Researcher: The target is Cx9C motif-containing protein 4, mitochondrial, from leotiomyceta; the binder is an antibody Fv, with each chain numbered sequentially.
Target: MPLKNDIATEQPCHSKACAIQDCLAKNNYSEEKCRSQVDALYDCCNAFYEKNGDDATSVSCPKAHLLRLKMKQRSEERQA
Starting template: VH: EVQLVESGGGLIQPGGSLRLSCAASGFTLFNFEMSWVRQAPGKGLEWVSVIEEDGSTYYADSVKGRFTISRDNSKNTLYLQMSSLRAEDTAVYYCARIIFHLFDYWGQGTMVTVSS VL: DIQMTQSPFTLSASVGDRVTITCRASQSIYSYLNWYQQKPGKAPKLLIYAADRLDSGVPSRFSGSESGTDFTLTISSLQPEDFATYYCQQTYSSPRTFGQGTKVEIK

This is the structural model for those sequences.
Amino acid sequence: MPLKNDIATEQPCHSKACAIQDCLAKNNYSEEKCRSQVDALYDCCNAFYEKNGDDATSVSCPKAHLLRLKMKQRSEERQA
Amino acid sequence: EVQLVESGGGLIQPGGSLRLSCAASGFTLFNFEMSWVRQAPGKGLEWVSVIEEDGSTYYADSVKGRFTISRDNSKNTLYLQMSSLRAEDTAVYYCARIIFHLFDYWGQGTMVTVSS
Amino acid sequence: DIQMTQSPFTLSASVGDRVTITCRASQSIYSYLNWYQQKPGKAPKLLIYAADRLDSGVPSRFSGSESGTDFTLTISSLQPEDFATYYCQQTYSSPRTFGQGTKVEIK
């Protein structure tokens, strides 16, 4: 299972963060063109925090409260 | 298109104060980490400060207590308030945007000269 | 704070030479390491991110590698436009420190 495997590694969600960086480099740093990769990281980070608590850390993930703000913003963009 | 334009540099005496501005266009500044990086003439790059999306700030030891990073959402502008300036603060100051650990856009820099 | 020790400080080379620049991190930074090229009077330009990934438009003669806390930038066949100063930067944690720089000069 991709999310479980990714959150249980030494560098939780690292593959998703790398995918974003690769996409940005290919697309002249246009986040709009990389939103699917961004959403995949956020889903991975959310699963990481659900399993480990908000006090856990991963370099690839925003802080838990910022993650939730970012996911809310993304959800609102998709509904608009 | 994304642009970062620094301003506010100049000549100042030691002990003086100066505020640098970095006007952002093409993106909403509050949605990104933003950083100041400086370079003394003929020297290497030195990371100075960062402000994260949640407003958390961090500083290099060399400037702690003297410099304050801030931003103004209504003007889409990043600031560096510098006080108690020293000769060793003489440098070109760049602002940079950070996205997923990438410093992807840099301004042209603004020169600060601290001299008696 | 994480210190980045870059070497050499200055490197003299001829067009066509293979050039290797190294950085050592004072602790694990995983692959959160960028390489930059800077020419006089210009802002730094990103060459490599994530230790070994080339930014778009960077020639394939540039490559990066990592082993533990040791990172290298290699230019396989130096070109005239490659005479510049190169910096590594760790982006693992704040302060996001730079190496001291390596000036690549024409021999």

Modeller: The structures are all modelled, and each effect on binding is calculated from how a structure prediction model scores the mutant's interface against the template's; nothing here is measured.

Researcher: Start with LC D55S, in CDR-L2. True or false: compared with the template, this swap changes binding to the target very little?

Modeller: True, by the prediction, so the template stays as it is. Asp55 hydrogen-bonds to the target's Tyr29 and rests against its ring. Ser55 keeps the hydrogen bond but loses the wider contact. HC Glu53 also loses its salt bridge to the target's Lys70. A small polar side chain probably does enough at position 55.

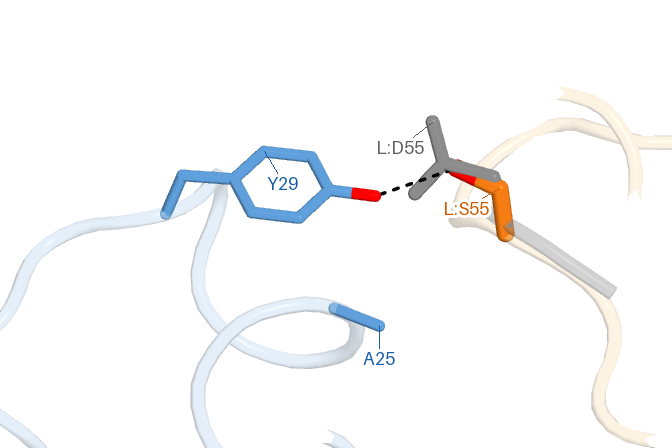
LC D55S, with the old side chain in gray, the new one in orange, and the target's Ala25 and Tyr29 in blue. Each close-up shows one of several predicted models, with close polar atoms joined by dashes; the text goes by what most predictions agree on, which may be fewer bonds.

Researcher: Now HC N31T, in CDR-H1. Is the mutant predicted to strengthen or weaken binding?

Modeller: Predicted to weaken it, so the swap is dropped. Asn31 uses its backbone, not its side chain, to hydrogen-bond to the target's Lys70. With Thr31 that bond is gone and only a faint touch remains. Two contacts also vanish in CDR-H3: Ile99 against the target's Glu31, and the hydrogen bond from Tyr105 to the backbone of the target's Asn28. The contacts don't show which loss matters.

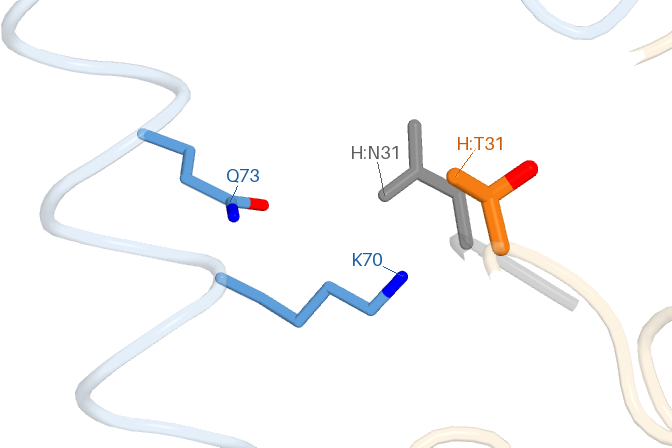
HC N31T, drawn with the target's Lys70 and Gln73.

Researcher: HC H101Y, in CDR-H3. Helps, hurts or neutral?

Modeller: Hurts, according to the prediction, and the template keeps His101. Tyr101 holds on to the side chain's hydrogen bond with the backbone of the target's Val59, and even gains contact with Val59 itself. Yet the Tyr105 bond to Asn28 disappears. The larger side chain may disturb its neighbors, but that is only an inference: at this position itself, nothing is lost.

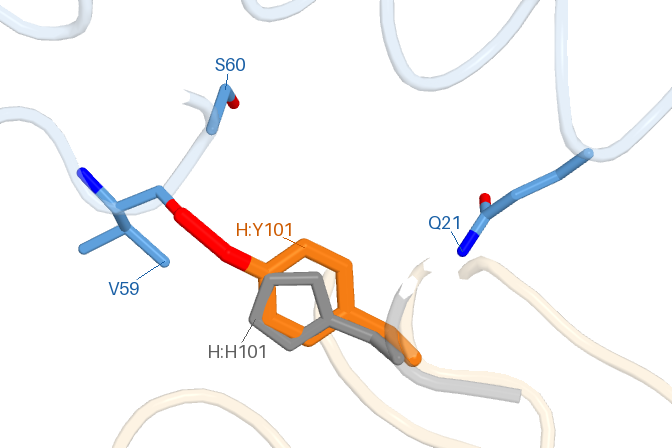
HC H101Y, drawn with the target's Gln21, Val59 and Ser60.

Researcher: One residue along is HC L102V. True or false: this swap changes binding very little?

Modeller: False; predicted binding deteriorates, and Leu102 stays. Leu102 sits among the target's Gln21, Leu24 and Tyr29, a largely greasy spot on and beside a helix. The model doesn't place Val102 with confidence, so its contacts can't be read. Valine is greasy too, but smaller, and probably fills the space less well.

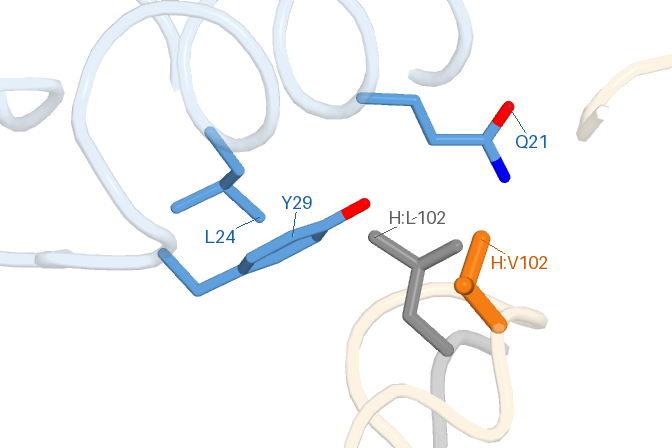
HC L102V, drawn with the target's Gln21, Leu24 and Tyr29.

Researcher: Then go larger at the same position: HC L102Y. Does it strengthen or weaken binding?

Modeller: It is predicted to weaken it, and by a large margin, so the template is unchanged. Tyr102 isn't confidently placed either, which leaves no new contacts to interpret. Tyrosine brings both a bulky ring and a polar hydroxyl to a spot where leucine brings neither, and either could be the problem.

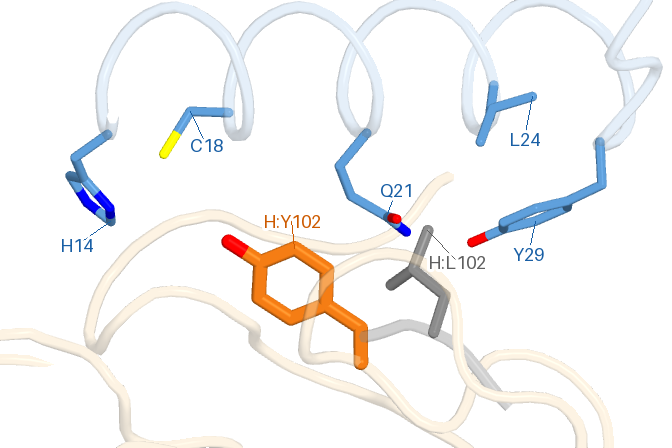
HC L102Y, drawn with the target's His14, Cys18, Gln21, Leu24 and Tyr29.

Researcher: Back to CDR-H1 with HC N31E. How do you rate it?

Modeller: Neutral in the prediction; the template keeps Asn31. Glu31, like Thr31, loses the backbone hydrogen bond to the target's Lys70 and hardly meets that residue. So losing this bond can't by itself account for the poorer threonine mutant. Glutamate's negative charge near a positive lysine may compensate, though no salt bridge appears.

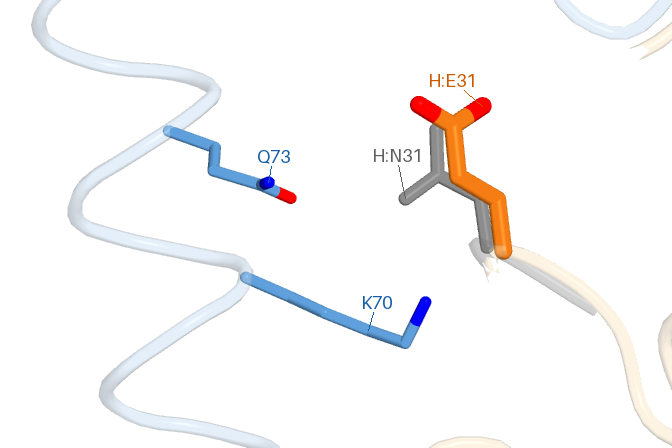
HC N31E, drawn with the target's Lys70 and Gln73.

Researcher: HC D104P, late in CDR-H3. True or false: binding hardly changes?

Modeller: False; predicted binding improves, and Pro104 joins the template. Asp104 lies against the target's Tyr29, and Pro104 does the same. Nearby, Phe100 gains contact with the target's Leu24, while Ile99 loses Glu31. A plausible reason is that an uncharged, greasier residue suits the face of a tyrosine better than a charged one.

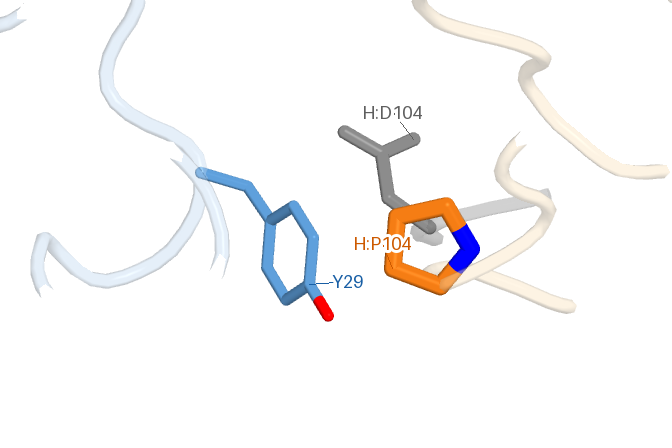
HC D104P, drawn with the target's Tyr29.

Researcher: With Pro104 in place, turn to the light chain framework: LC Y49W. Stronger or weaker?

Modeller: Much weaker, by the prediction, so Tyr49 stays. Tyr49 touches the target's Gln21, Asp22 and Ala25 along one helix and hydrogen-bonds to Asp22. Trp49 still reaches Gln21 and Asp22 but loses Ala25 and the hydrogen bond. In CDR-H3, Leu102 loses Leu24 and Tyr105 loses its bond to Asn28. Tryptophan is probably too bulky here.

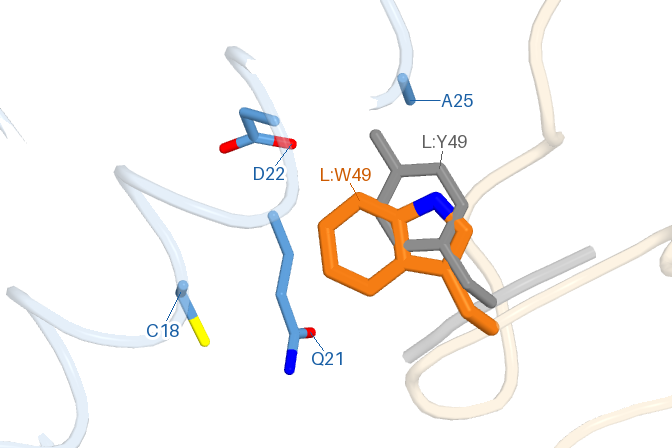
LC Y49W, drawn with the target's Cys18, Gln21, Asp22 and Ala25.

Researcher: And a much smaller residue there, LC Y49T: helps, hurts or neutral?

Modeller: Hurts, in the prediction, though less severely than tryptophan; the template still has Tyr49. Thr49 only grazes the target's Gln21, Ala25 and Tyr29, and the bond to Asp22 is gone. LC Ser56 picks up a backbone-to-backbone hydrogen bond with Ala25, which evidently doesn't make up the difference. Threonine is likely too small to replace tyrosine's ring.

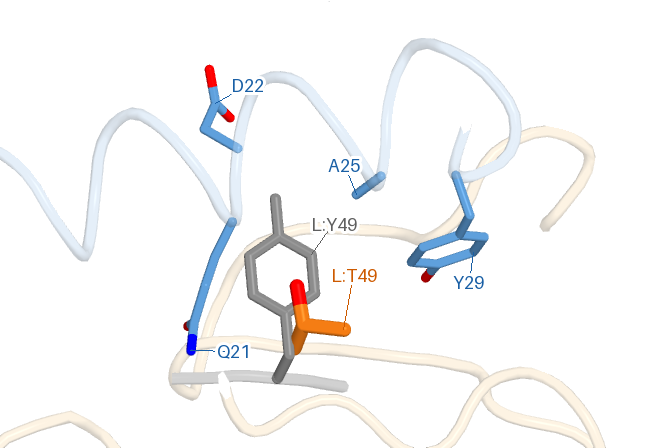
LC Y49T, drawn with the target's Gln21, Asp22, Ala25 and Tyr29.

Researcher: Return to HC 102 with L102F, a ring without the hydroxyl. True or false: little change?

Modeller: False; binding is predicted to deteriorate badly, and Leu102 remains. Phe102 touches the same three target residues as Leu102: Gln21, Leu24 and Tyr29. The losses are elsewhere: HC Asp54 gives up its salt bridge to the target's Lys63, and Phe100 its backbone hydrogen bond to Gln21. Since phenylalanine has no hydroxyl, the rigid ring itself looks unwelcome at this position.

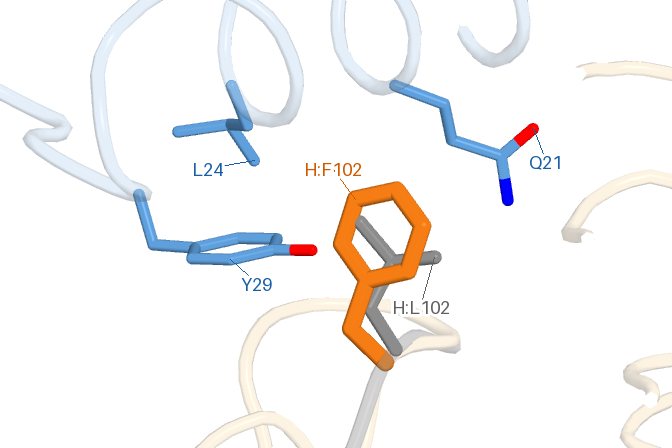
HC L102F, drawn with the target's Gln21, Leu24 and Tyr29.

Researcher: HC S56A, in CDR-H2. Is binding predicted to strengthen or weaken?

Modeller: Neither; predicted binding stays about the same, and Ser56 is kept. Ser56 hydrogen-bonds to the target's Lys63, whereas Ala56 can't and makes only slight contact. That bond seems to be worth little, perhaps because Glu52 and Asp54 in the same loop already offer Lys63 negative charge.

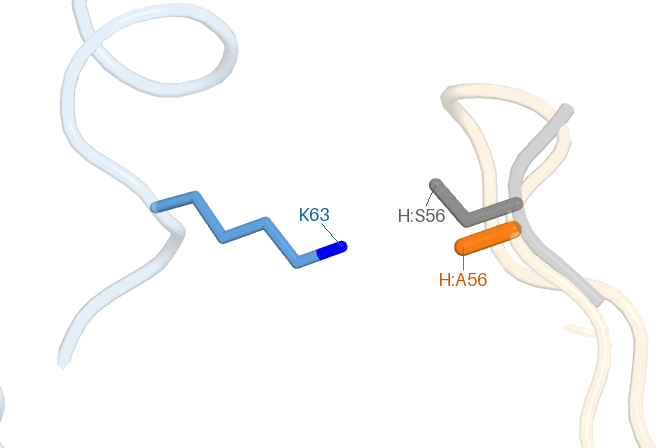
HC S56A, drawn with the target's Lys63.

Researcher: Now a double mutant: HC P104G together with LC Y30H, in CDR-L1. How does the pair rate?

Modeller: Neutral, as predicted, so neither swap is carried forward. Gly104 has almost no contact with the target's Tyr29, while His30 still covers Gln11 as Tyr30 does. HC Arg97 gains a hydrogen bond to the backbone of Tyr29 and Ile99 regains Glu31, but LC Asp55 loses its broader contact with Tyr29. The swaps come together, so their separate effects can't be told apart.

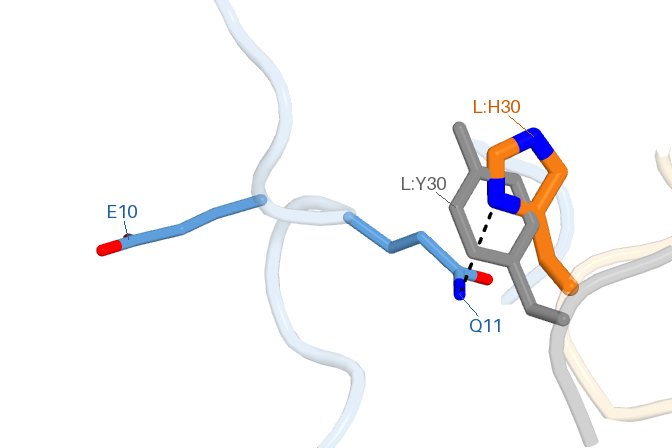
LC Y30H, from the double mutant, drawn with the target's Glu10 and Gln11.

Researcher: Another pair, both in CDR-H3: HC F100W with HC L102M. True or false: binding changes very little?

Modeller: False; predicted binding improves, and both swaps enter the template. Phe100 lies among the target's Ile20, Leu24, Val38 and Leu41. Trp100 keeps all four, adds Tyr42 and a hydrogen bond to Glu31, and retains the backbone bond to Gln21. Met102 touches the same Gln21, Leu24 and Tyr29 as Leu102. Tryptophan's larger surface may help in this greasy groove, but no mutant separates the two swaps.

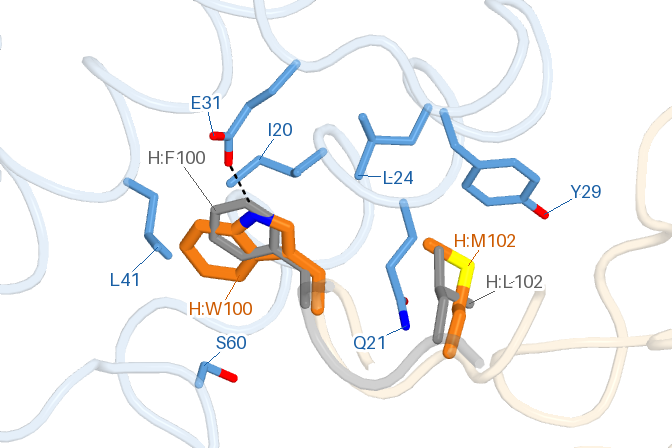
HC F100W and L102M, drawn with the target's Ile20, Gln21, Leu24, Tyr29, Glu31, Leu41 and Ser60.

Researcher: On that template, LC S31D, in CDR-L1. Stronger or weaker?

Modeller: Neither, in the prediction; Ser31 stays. In the current template Ser31 only brushes the target's His14, while Asp31 forms a hydrogen bond to it. The added bond brings no predicted gain, and the contacts don't say why.

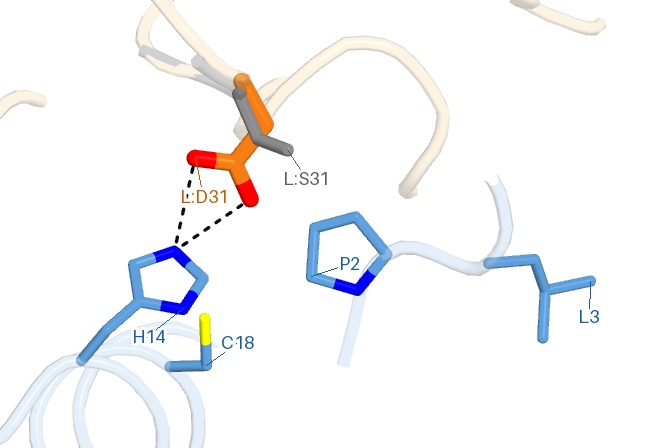
LC S31D, drawn with the target's Pro2, Leu3, His14 and Cys18.

Researcher: Back to LC 55, this time with D55L. Helps, hurts or neutral?

Modeller: Hurts, by the prediction, so Asp55 is retained. Leu55 still lies against the target's Tyr29 but can't hydrogen-bond to it. In CDR-H3, Ile99 shifts from Leu24 to Tyr29, Trp100 loses Tyr42, and Tyr105 loses its bond to Asn28. Serine keeps the Tyr29 bond and comes out even, so the polar group probably matters more here than greasy contact.

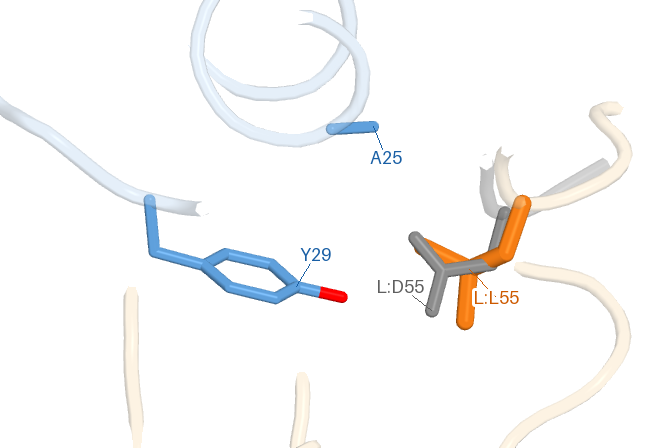
LC D55L, drawn with the target's Ala25 and Tyr29.

Researcher: LC Y32W, in CDR-L1. True or false: compared with the template, little changes?

Modeller: False; binding is predicted to improve, and Trp32 is carried forward. Tyr32 touches the target's His14 and Val59 and hydrogen-bonds to Ser60. Trp32 keeps both neighbors and trades the Ser60 bond for one to Gln11. A broader aromatic surface probably suits this spot between a helix and a loop.

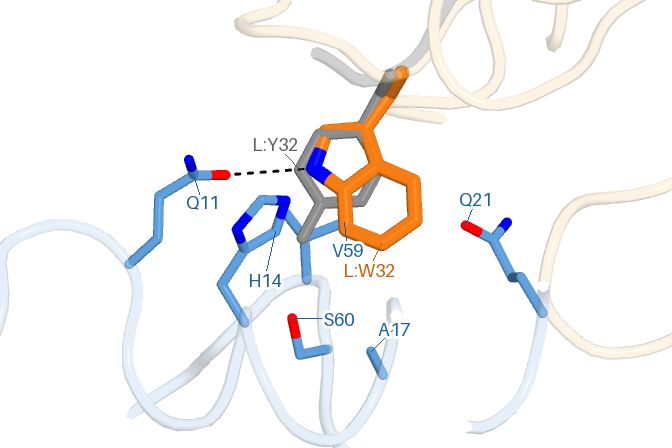
LC Y32W, drawn with the target's Gln11, His14, Ala17, Gln21, Val59 and Ser60.

Researcher: So which design ends up best?

Modeller: That last mutant, which has HC F100W, L102M and D104P plus LC Y32W. Its binding is predicted to be far better than the starting design's, and its modelled interface is confident. Whether it binds in reality is unknown.
Final design: VH: EVQLVESGGGLIQPGGSLRLSCAASGFTLFNFEMSWVRQAPGKGLEWVSVIEEDGSTYYADSVKGRFTISRDNSKNTLYLQMSSLRAEDTAVYYCARIIWHMFPYWGQGTMVTVSS VL: DIQMTQSPFTLSASVGDRVTITCRASQSIYSWLNWYQQKPGKAPKLLIYAADRLDSGVPSRFSGSESGTDFTLTISSLQPEDFATYYCQQTYSSPRTFGQGTKVEIK

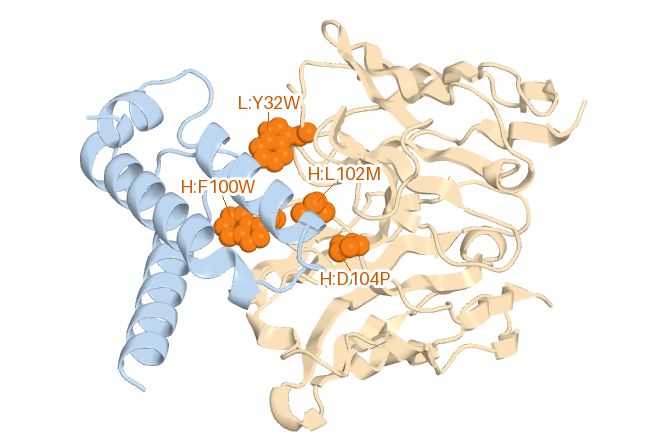
The whole final complex, with the target in pale blue, the binder in pale orange, and the side chains that differ from the start as orange spheres.

Researcher: What does this target want from a binder, then?

Modeller: The predictions favor a greasy CDR-H3 core. At HC 100, a large aromatic reaches Ile20, Leu24, Val38 and Leu41; tryptophan looks good there, though it is only tested alongside L102M. HC 102 favors a flexible, greasy side chain such as leucine or, in that same pair, methionine. Avoid rings there, and valine too. At HC 104, against Tyr29, proline is favored over aspartate.

Researcher: And the light chain?

Modeller: Keep tyrosine at LC 49, since both a larger and a smaller residue are predicted to hurt. Put a broad aromatic at LC 32, facing His14 and Val59. At LC 55, keep a polar residue that can hydrogen-bond to Tyr29, and avoid leucine.

Researcher: What about charge?

Modeller: The target's Lys63 meets acidic HC Glu52 and Asp54, and its Asp22 meets basic LC Arg53. Those pairings make chemical sense and are worth keeping, but no swap tests them directly. HC Ser56 and LC Ser31 look tolerant of the one change tried at each. HC 31 accepts glutamate but not threonine, and HC 101 is better left as histidine than made tyrosine. Across these mutants, an extra contact doesn't guarantee a better prediction, so judge each swap by what it does to the whole interface.